The surface that this nanobody covered on its target, an AAA family ATPase from Bacillota, comprised a short strand, the neighbouring helices and an acidic loop. Its many glutamates were interspersed with hydrophobic and basic side chains.

Target sequence: MIERPLYLDKIMPFVDTPFVKILTGVRRCGKSTILKMIIKKLREEKHVDDEQILSYRFDSMEYEDMTTKELYLEIKSKILQPKKTYLFLDEIQEIEGWEKVVNTLASDFDVDIYI

Starting nanobody: EVQLQASGGGLVQAGGSLRLSCAASRSISSFLSTGWYRQAPGKQRELVASIFSSGRIYYPDSVKGRFAISRDNAENTVYLQMNSLKPEDTAVYYCNTRDQADTEFWGQGTQVTVSS

Computed backbone of the complex, before any changes:
Amino acid sequence: MIERPLYLDKIMPFVDTPFVKILTGVRRCGKSTILKMIIKKLREEKHVDDEQILSYRFDSMEYEDMTTKELYLEIKSKILQPKKTYLFLDEIQEIEGWEKVVNTLASDFDVDIYI
Amino acid sequence: EVQLQASGGGLVQAGGSLRLSCAASRSISSFLSTGWYRQAPGKQRELVASIFSSGRIYYPDSVKGRFAISRDNAENTVYLQMNSLKPEDTAVYYCNTRDQADTEFWGQGTQVTVSS
């Protein structure tokens, strides 16, 4: 199996910046796989605690009919303070109005967001 | 590592009720969600109820109004109350949880059989 260090090398410099990291162009290798690799690097190299990592996969049926307000409140309920939360939102385009939720979370909390 | 123990299945007449239990080896308040799935012979496994740590609950239309999910944080247990059972509810029922990093854990199934 060939690792994808070059793609990770492009992402890792933006860790802990206020920019939302949007992963594009990874469909062949699986975006979910890349997100898991980023989480692994955060744990191993940045020593991020497990409680600081918050990951969602929105193609699950349990999010069916979830409103933007419900999504915001769900994520907010798990965000740590004062520790930074590393937030991974896989397939969030499945949720109508997701952009407002992401922008609000980035504005309101100390979060590092990957989508 | 999370261990899930599902129990409460059995044989019941149509129109009857059963209550399933799923006991977790770890605090259920630390999970993103806990839910129940079922699989009938020859069918795909389907979600029948989910409860988020926030308390938000989801049911598909096929069971809405008949099934009720609940939790007891002190006992680390999630329940599924199944009322007005129909023969088409016959399946193996599995409990499942998702942790904060979106890792899934599955319990062993418990058989529910609804006779007419």
């Amino acid at each position: 199996m060939i690792e994808r260090p070059l793609y990770l090398d492009k992402i890792m410099p933006f860790v802990d910046t206020p920019f939302v990291k949007i992963l594009t162009g990874v469909r062949r290798c699986g975006k979910s796989t890349i997100l898991k690799m980023i989480i692994k690097k955060l744990r191993e190299e940045k020593h991020v605690d497990d409680e600081q990592i918050l990951s969602y996969r929105f193609d699950s049926m349990e999010y069916e009919d979830m409103t933007t307000k419900e999504l915001y409140l769900e994520i907010k309920s798990k965000i740590l303070q004062p520790k930074k939360t590393y937030l991974f939102l896989d397939e969030i385009q499945e949720i109508e109005g997701w952009e407002k939720v992401v922008n609000t979370l980035a504005s309101d909390f100390d979060v590092d967001i990957y989508i | 590592e999370v261990q899930l123990q599902a129990s409460g299945g059995g044989l019941v007449q149509a129109g009857g009720s059963l209550r399933l239990s799923c006991a977790a080896s770890r605090s259920i308040s630390s999970f993103l969600s806990t839910g129940w799935y079922r699989q009938a012979p020859g069918k795909q496994r389907e979600l029948v109820a989910s409860i988020f740590s926030s308390g938000r609950i989801y049911y598909p239309d096929s069971v809405k109004g008949r099934f009720a999910i609940s939790r007891d944080n002190a006992e680390n247990t999630v329940y599924l109350q199944m009322n007005s059972l129909k023969p088409e509810d016959t399946a193996v029922y599995y409990c499942n949880t998702r942790d904060q990093a979106d890792t899934e854990f599955w319990g062993q199934g418990t058989q529910v059989t609804v006779s007419s």

Numbering ran sequentially along each chain, without an antibody scheme. In the starting design, which served as the first lead, CDR3 lay along the target's strand from Ile53 to Arg57, CDR2 spanned target Glu62 to Glu74, and CDR1 reached target Tyr56, Glu62 and Lys78. All structures and effects on binding were computed, not measured.

The first mutant, p.Gln100Trp, was predicted to impair binding severely. In CDR3, Gln100 had hydrogen-bonded to the backbone of target Glu51 and Ile53 while pairing its own backbone with target Ser55. Tryptophan left the nanobody without a reliable placement, perhaps because its bulky ring could not reproduce the slender amide's bonds.

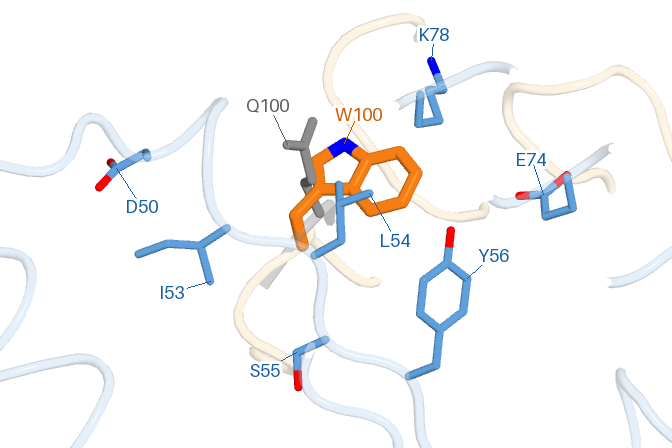
The p.Gln100Trp site, with the old side chain gray, the new one orange and target residues, including Ile53, Leu54 and Ser55, blue. Only one of the repeated predictions is pictured each time, with dashes for its possible hydrogen bonds; the discussion ignores those that don't recur across predictions.

Combining p.Tyr58Phe with p.Gln100Phe was expected to hurt. Phe100 kept the backbone pairing and rested against target Leu54 and Lys78, but lost the hydrogen bonds to Glu51 and Ile53. In CDR2, Phe58 kept tyrosine's contacts and added target Met61. The missing amide seemed the likelier cause, although neither replacement was isolated.

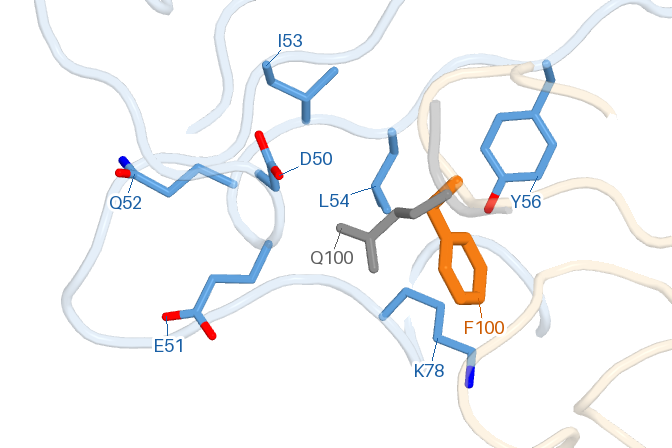
The p.Gln100Phe replacement beside target Glu51, Ile53, Leu54 and Lys78.

A large loss of binding was predicted for p.Ser53Lys. This CDR2 serine had only grazed target Glu74 and Lys78, yet lysine gave no dependable complex. A long, positive side chain may have crowded that helix or been repelled by Lys78.

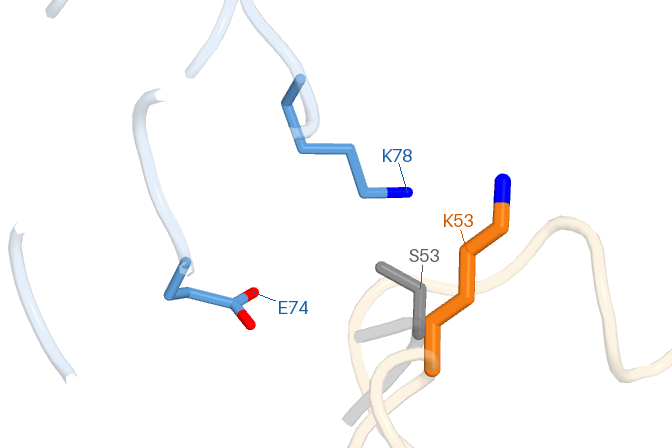
The p.Ser53Lys replacement with target Glu74 and Lys78.

The mutant carrying p.Leu32Asp, p.Tyr58Phe and p.Asp102Glu was expected to hurt badly. Binder Leu32 had leaned on target Tyr56 and Lys78, and Asp102 had formed a salt bridge with target Arg57. Putting a charge into leucine's hydrophobic contact was plausibly costly, but the new complex was too uncertain to apportion blame.

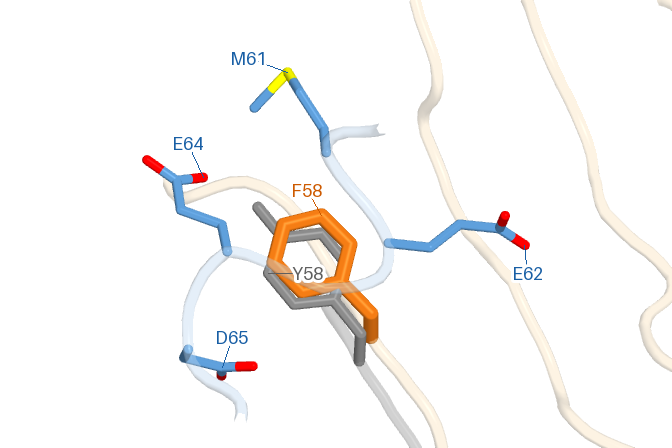
The p.Tyr58Phe replacement near target Met61, Glu62 and Glu64.

Together, p.Gln100Ala and p.Asp102His were predicted to impair binding. Ala100 retained only the backbone pairing with target Ser55. His102 lay against target Ser55, Tyr56 and Arg57 but gave up the salt bridge. Either loss of polar contacts could have loosened CDR3's hold on the strand.

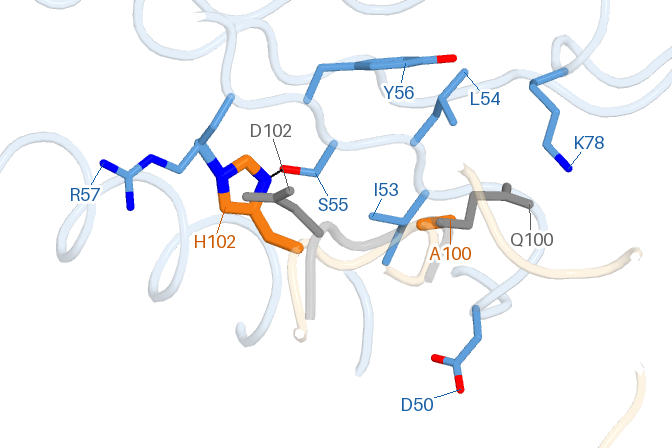
The p.Gln100Ala and p.Asp102His replacements along target Ile53 to Arg57.

Pairing p.Ser53Arg with p.Glu104Tyr was expected to hurt greatly. Both original residues had been peripheral, with binder Glu104 just brushing target Arg57, and no trustworthy arrangement emerged for the mutant. The resemblance to the lysine result suggested trouble with a long cation at binder position 53, without clearing the tyrosine.

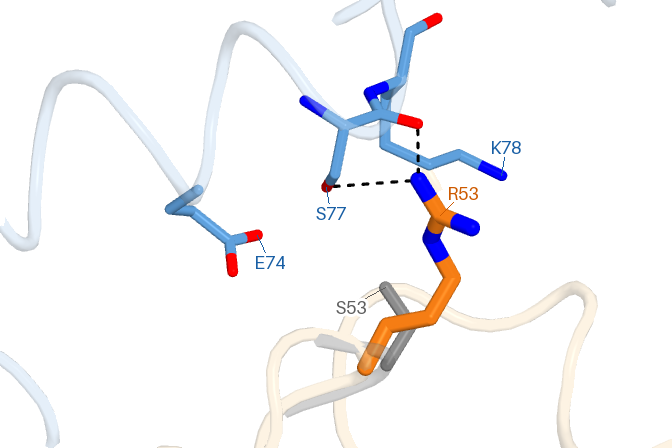
The p.Ser53Arg replacement near target Glu74, Ser77 and Lys78.

With p.Ser29Gly and p.Ser50Glu, predicted binding was sharply impaired. Binder Ser50 had hydrogen-bonded to target Glu62, whereas Ser29 had scarcely reached target Lys78. The mutant could not be positioned with confidence. Glutamate may have pushed its charge too close to Glu62, and glycine may have made CDR1 more flexible.

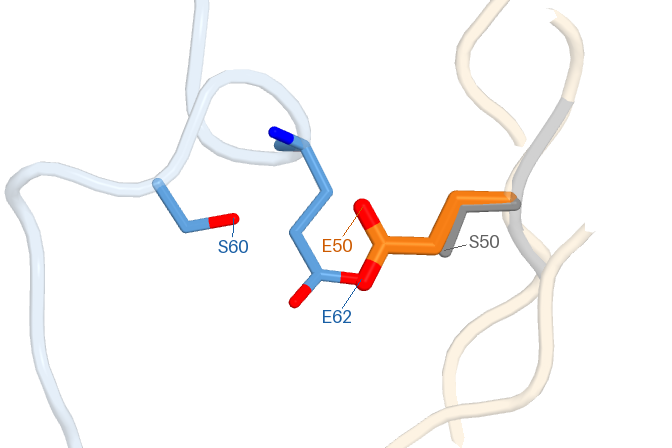
The p.Ser50Glu replacement near target Ser60 and Glu62, with the mutant laid onto the earlier design's pose.

The combination of p.Phe52His and p.Glu104Thr was predicted to impair binding markedly. Binder Phe52 had nestled among target Glu62, Tyr63, Met66 and Glu74. The more polar histidine may have suited this partly hydrophobic patch poorly, although no reliable structure was available to separate its effect from the threonine's.

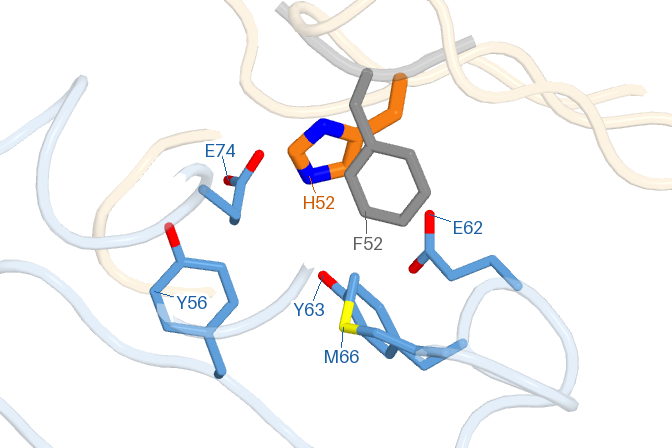
The p.Phe52His replacement among target Glu62, Tyr63, Met66 and Glu74.

The mutant with p.Leu32Ile and p.Ser53Ala was predicted to improve binding, and it became the current lead. Ile32 kept target Tyr56 and exchanged Lys78 for Leu54. The backbones of binder Ala53 and Ser30 gained hydrogen bonds to target Glu74 and Lys78, respectively, while binder Arg56 lost its bond to the backbone of target Glu62. Jointly, the replacements appeared to seat the loops better against the helix.

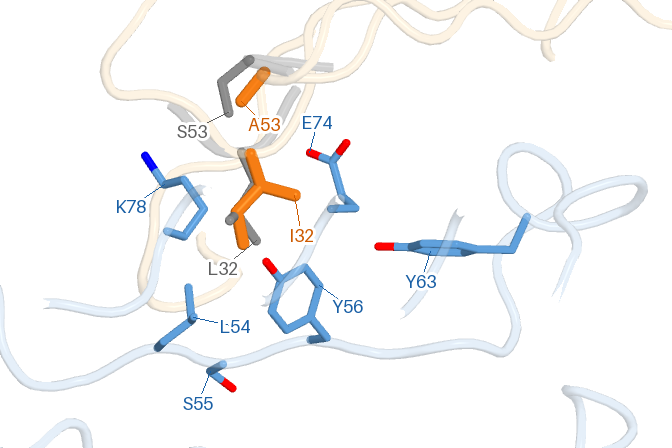
The p.Leu32Ile and p.Ser53Ala replacements with target Leu54, Tyr56, Glu74 and Lys78.

On that background, p.Phe52Leu was expected to help, and it was carried forward. Leucine kept target Glu62, Tyr63 and Glu74 but released Met66. Binder Ala53 and Ser54 settled against target Lys78 and Glu74, and the backbone of binder Ser29 bonded to Lys78. The smaller hydrophobic side chain probably allowed a closer approach to the helix, outweighing contacts lost with target Leu54 and Asp65.

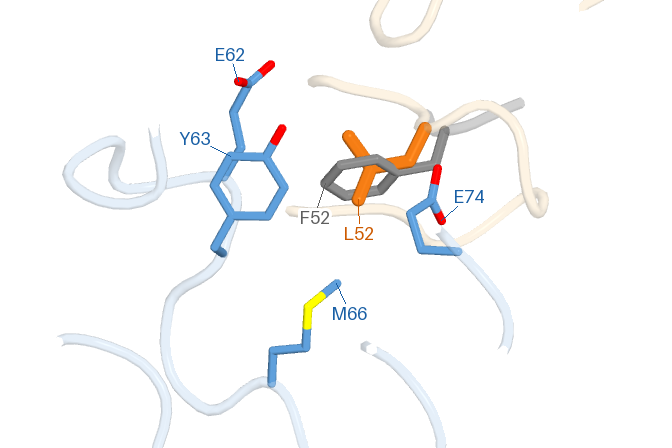
The p.Phe52Leu replacement among target Glu62, Tyr63, Met66 and Glu74.

Adding p.Ser54Ala, p.Tyr58Phe and p.Asp102Leu was predicted to improve binding, and all three entered the current lead. Ala54 gave up serine's side-chain hydrogen bond to target Glu74, but the backbones of binder Gly55 and Arg56 now bonded to that glutamate, so the CDR2 turn cradled its carboxylate. Phe58 preserved contact with target Met61 and Glu62. Leu102 traded the salt bridge with target Arg57 for contact with Tyr56. No single replacement could be credited.

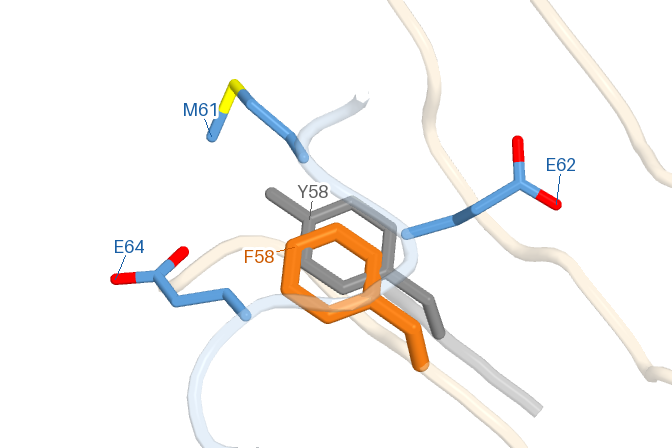
The p.Tyr58Phe replacement beside target Met61, Glu62 and Glu64.

The set p.Ile32Asn, p.Ser33Ala and p.Ser50Thr was expected to leave binding about the same, so the current lead stayed. Asn32 only skimmed the target, Ala33 lost the hydrogen bond to target Glu62, and binder Gly55 and Arg56 lost their backbone bonds to target Glu74. Thr50 sat more closely against Glu62, but the contacts did not really explain why the losses were tolerated.

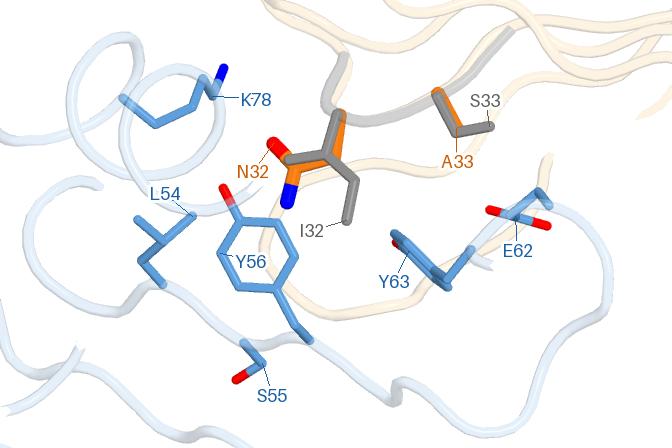
The p.Ile32Asn and p.Ser33Ala replacements near target Tyr56, Glu62 and Lys78.

Little change in binding was predicted for p.Ile32Val, p.Ser50Asp and p.Leu52Met, which were not kept. Val32 held target Tyr56 but not Lys78, while the flexible Met52 reached target Met66. Asp50 met target Glu62, which lost its bond to binder Ser33. Gains and losses may have cancelled, and a short acid at binder position 50 was apparently tolerable here.

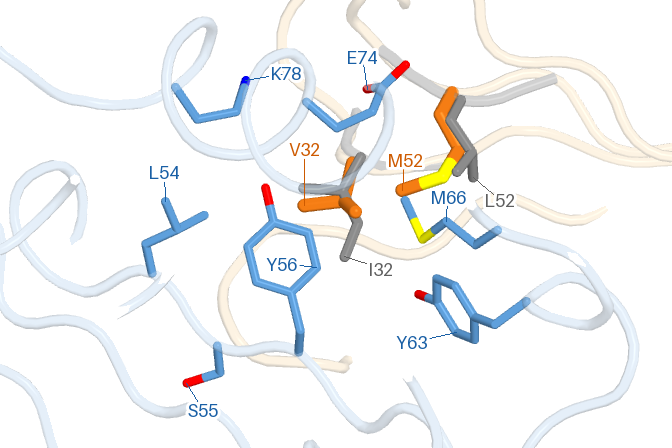
The p.Leu52Met and p.Ile32Val replacements with target Tyr56, Tyr63, Met66 and Glu74.

The mutant joining p.Leu52Phe to p.Gln100Phe was expected to hurt substantially. Phe52 regained target Met66, but Phe100 again lacked the bonds to the backbone of target Glu51 and Ile53. Its ring contacted target Lys78, from which binder Ile32 and Ala53 withdrew. Reversing a favorable replacement and removing the amide probably both contributed.

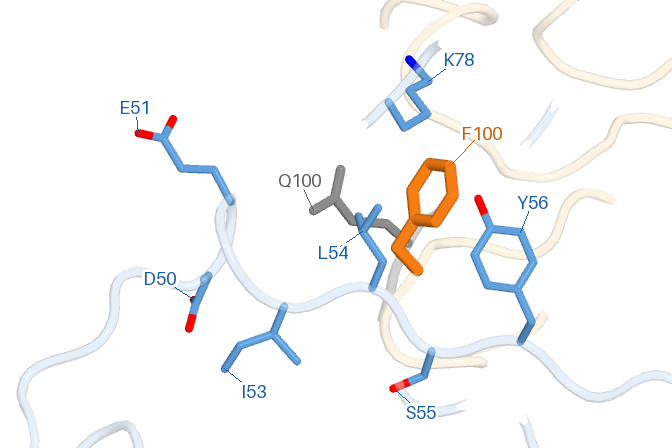
The p.Gln100Phe replacement with target Glu51, Ile53, Tyr56 and Lys78.

Introducing p.Ser33Tyr, p.Ser50Phe and p.Ala53Arg was predicted to impair binding heavily. In the current lead, both serines faced target Glu62, and Ala53 fitted against target Glu74 and Lys78. Enlarging all three yielded no credible complex, most likely through crowding.

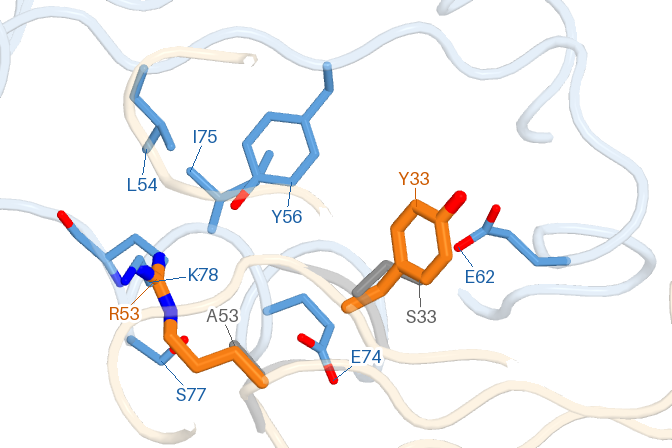
The p.Ala53Arg and p.Ser33Tyr replacements near target Glu62, Glu74 and Lys78, with the mutant laid onto the earlier design's pose.

Alone, p.Ala101Leu was expected neither to help nor to hurt, and it was not adopted. Alanine had made no lasting contact, whereas leucine reached target Asp50 and Ile53. Meanwhile, binder Gln100 shifted its hydrogen bonding from the backbone of target Glu51 and Ile53 to that of Asp50, possibly offsetting the added hydrophobic contact.

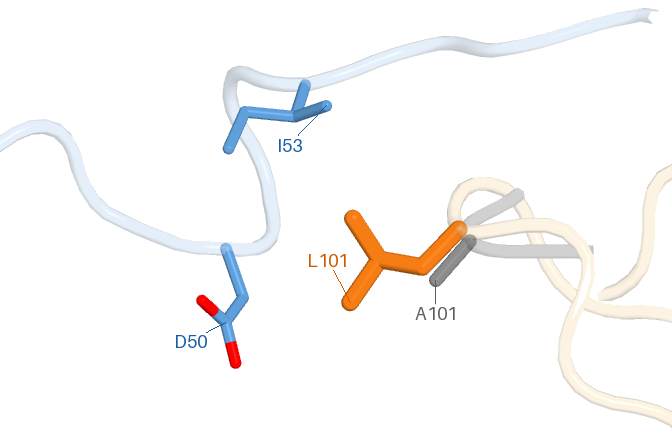
The p.Ala101Leu replacement beside target Asp50 and Ile53.

Combining p.Ser33Lys with p.Ala101Leu left predicted binding essentially unchanged, and the current lead stood. Lys33 formed a salt bridge with target Glu62 while binder Arg98 lost its own, suggesting that one cation had merely displaced another. Leu101 again met target Asp50 and Ile53, and binder Leu52 lost contact with target Tyr63.

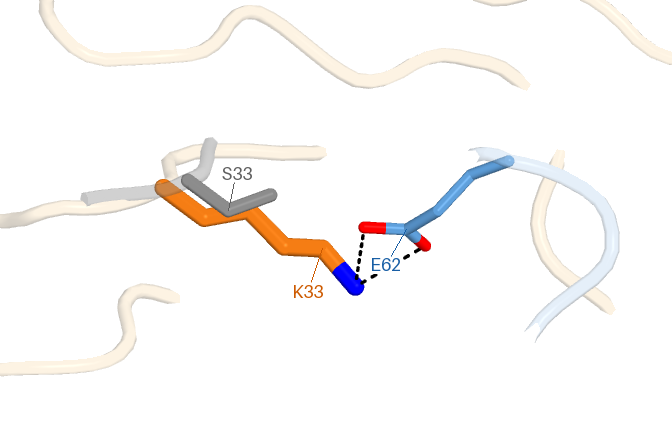
The p.Ser33Lys replacement with target Glu62.

The best design overall carried p.Leu32Ile, p.Phe52Leu, p.Ser53Ala, p.Ser54Ala, p.Tyr58Phe and p.Asp102Leu. Its interface was modelled with confidence, and it was predicted to bind far better than the starting nanobody.

Final sequence: EVQLQASGGGLVQAGGSLRLSCAASRSISSFISTGWYRQAPGKQRELVASILAAGRIFYPDSVKGRFAISRDNAENTVYLQMNSLKPEDTAVYYCNTRDQALTEFWGQGTQVTVSS

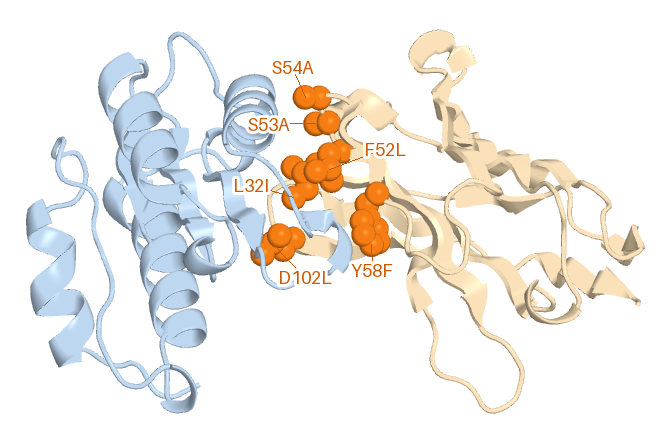
The whole final complex, with the target pale blue, the binder pale orange and side chains differing from the start as orange spheres.

The predictions favored a compact CDR2 turn that offered its backbone to target Glu74, with leucine at binder position 52 and small residues, here alanines, at 53 and 54. They also favored glutamine at binder position 100, where an amide could bond to the target's backbone beside the pairing with Ser55. Around these, the best design placed hydrophobic Ile32 and Leu102 against target Tyr56 and Phe58 against target Met61, while its Arg56 and Arg98, neither ever replaced, formed salt bridges with target Glu70 and Glu62. Binder positions 32, 33, 50 and 101 accepted some variation without predicted gain.

The predictions disfavored long basic residues at binder position 53, despite the acidic surface, and every mutant that lost Gln100. Aspartate at binder position 32, histidine at 52, glutamate at 50 and aromatic rings at 33 or 50 also appeared worth avoiding, though each was seen only alongside other replacements.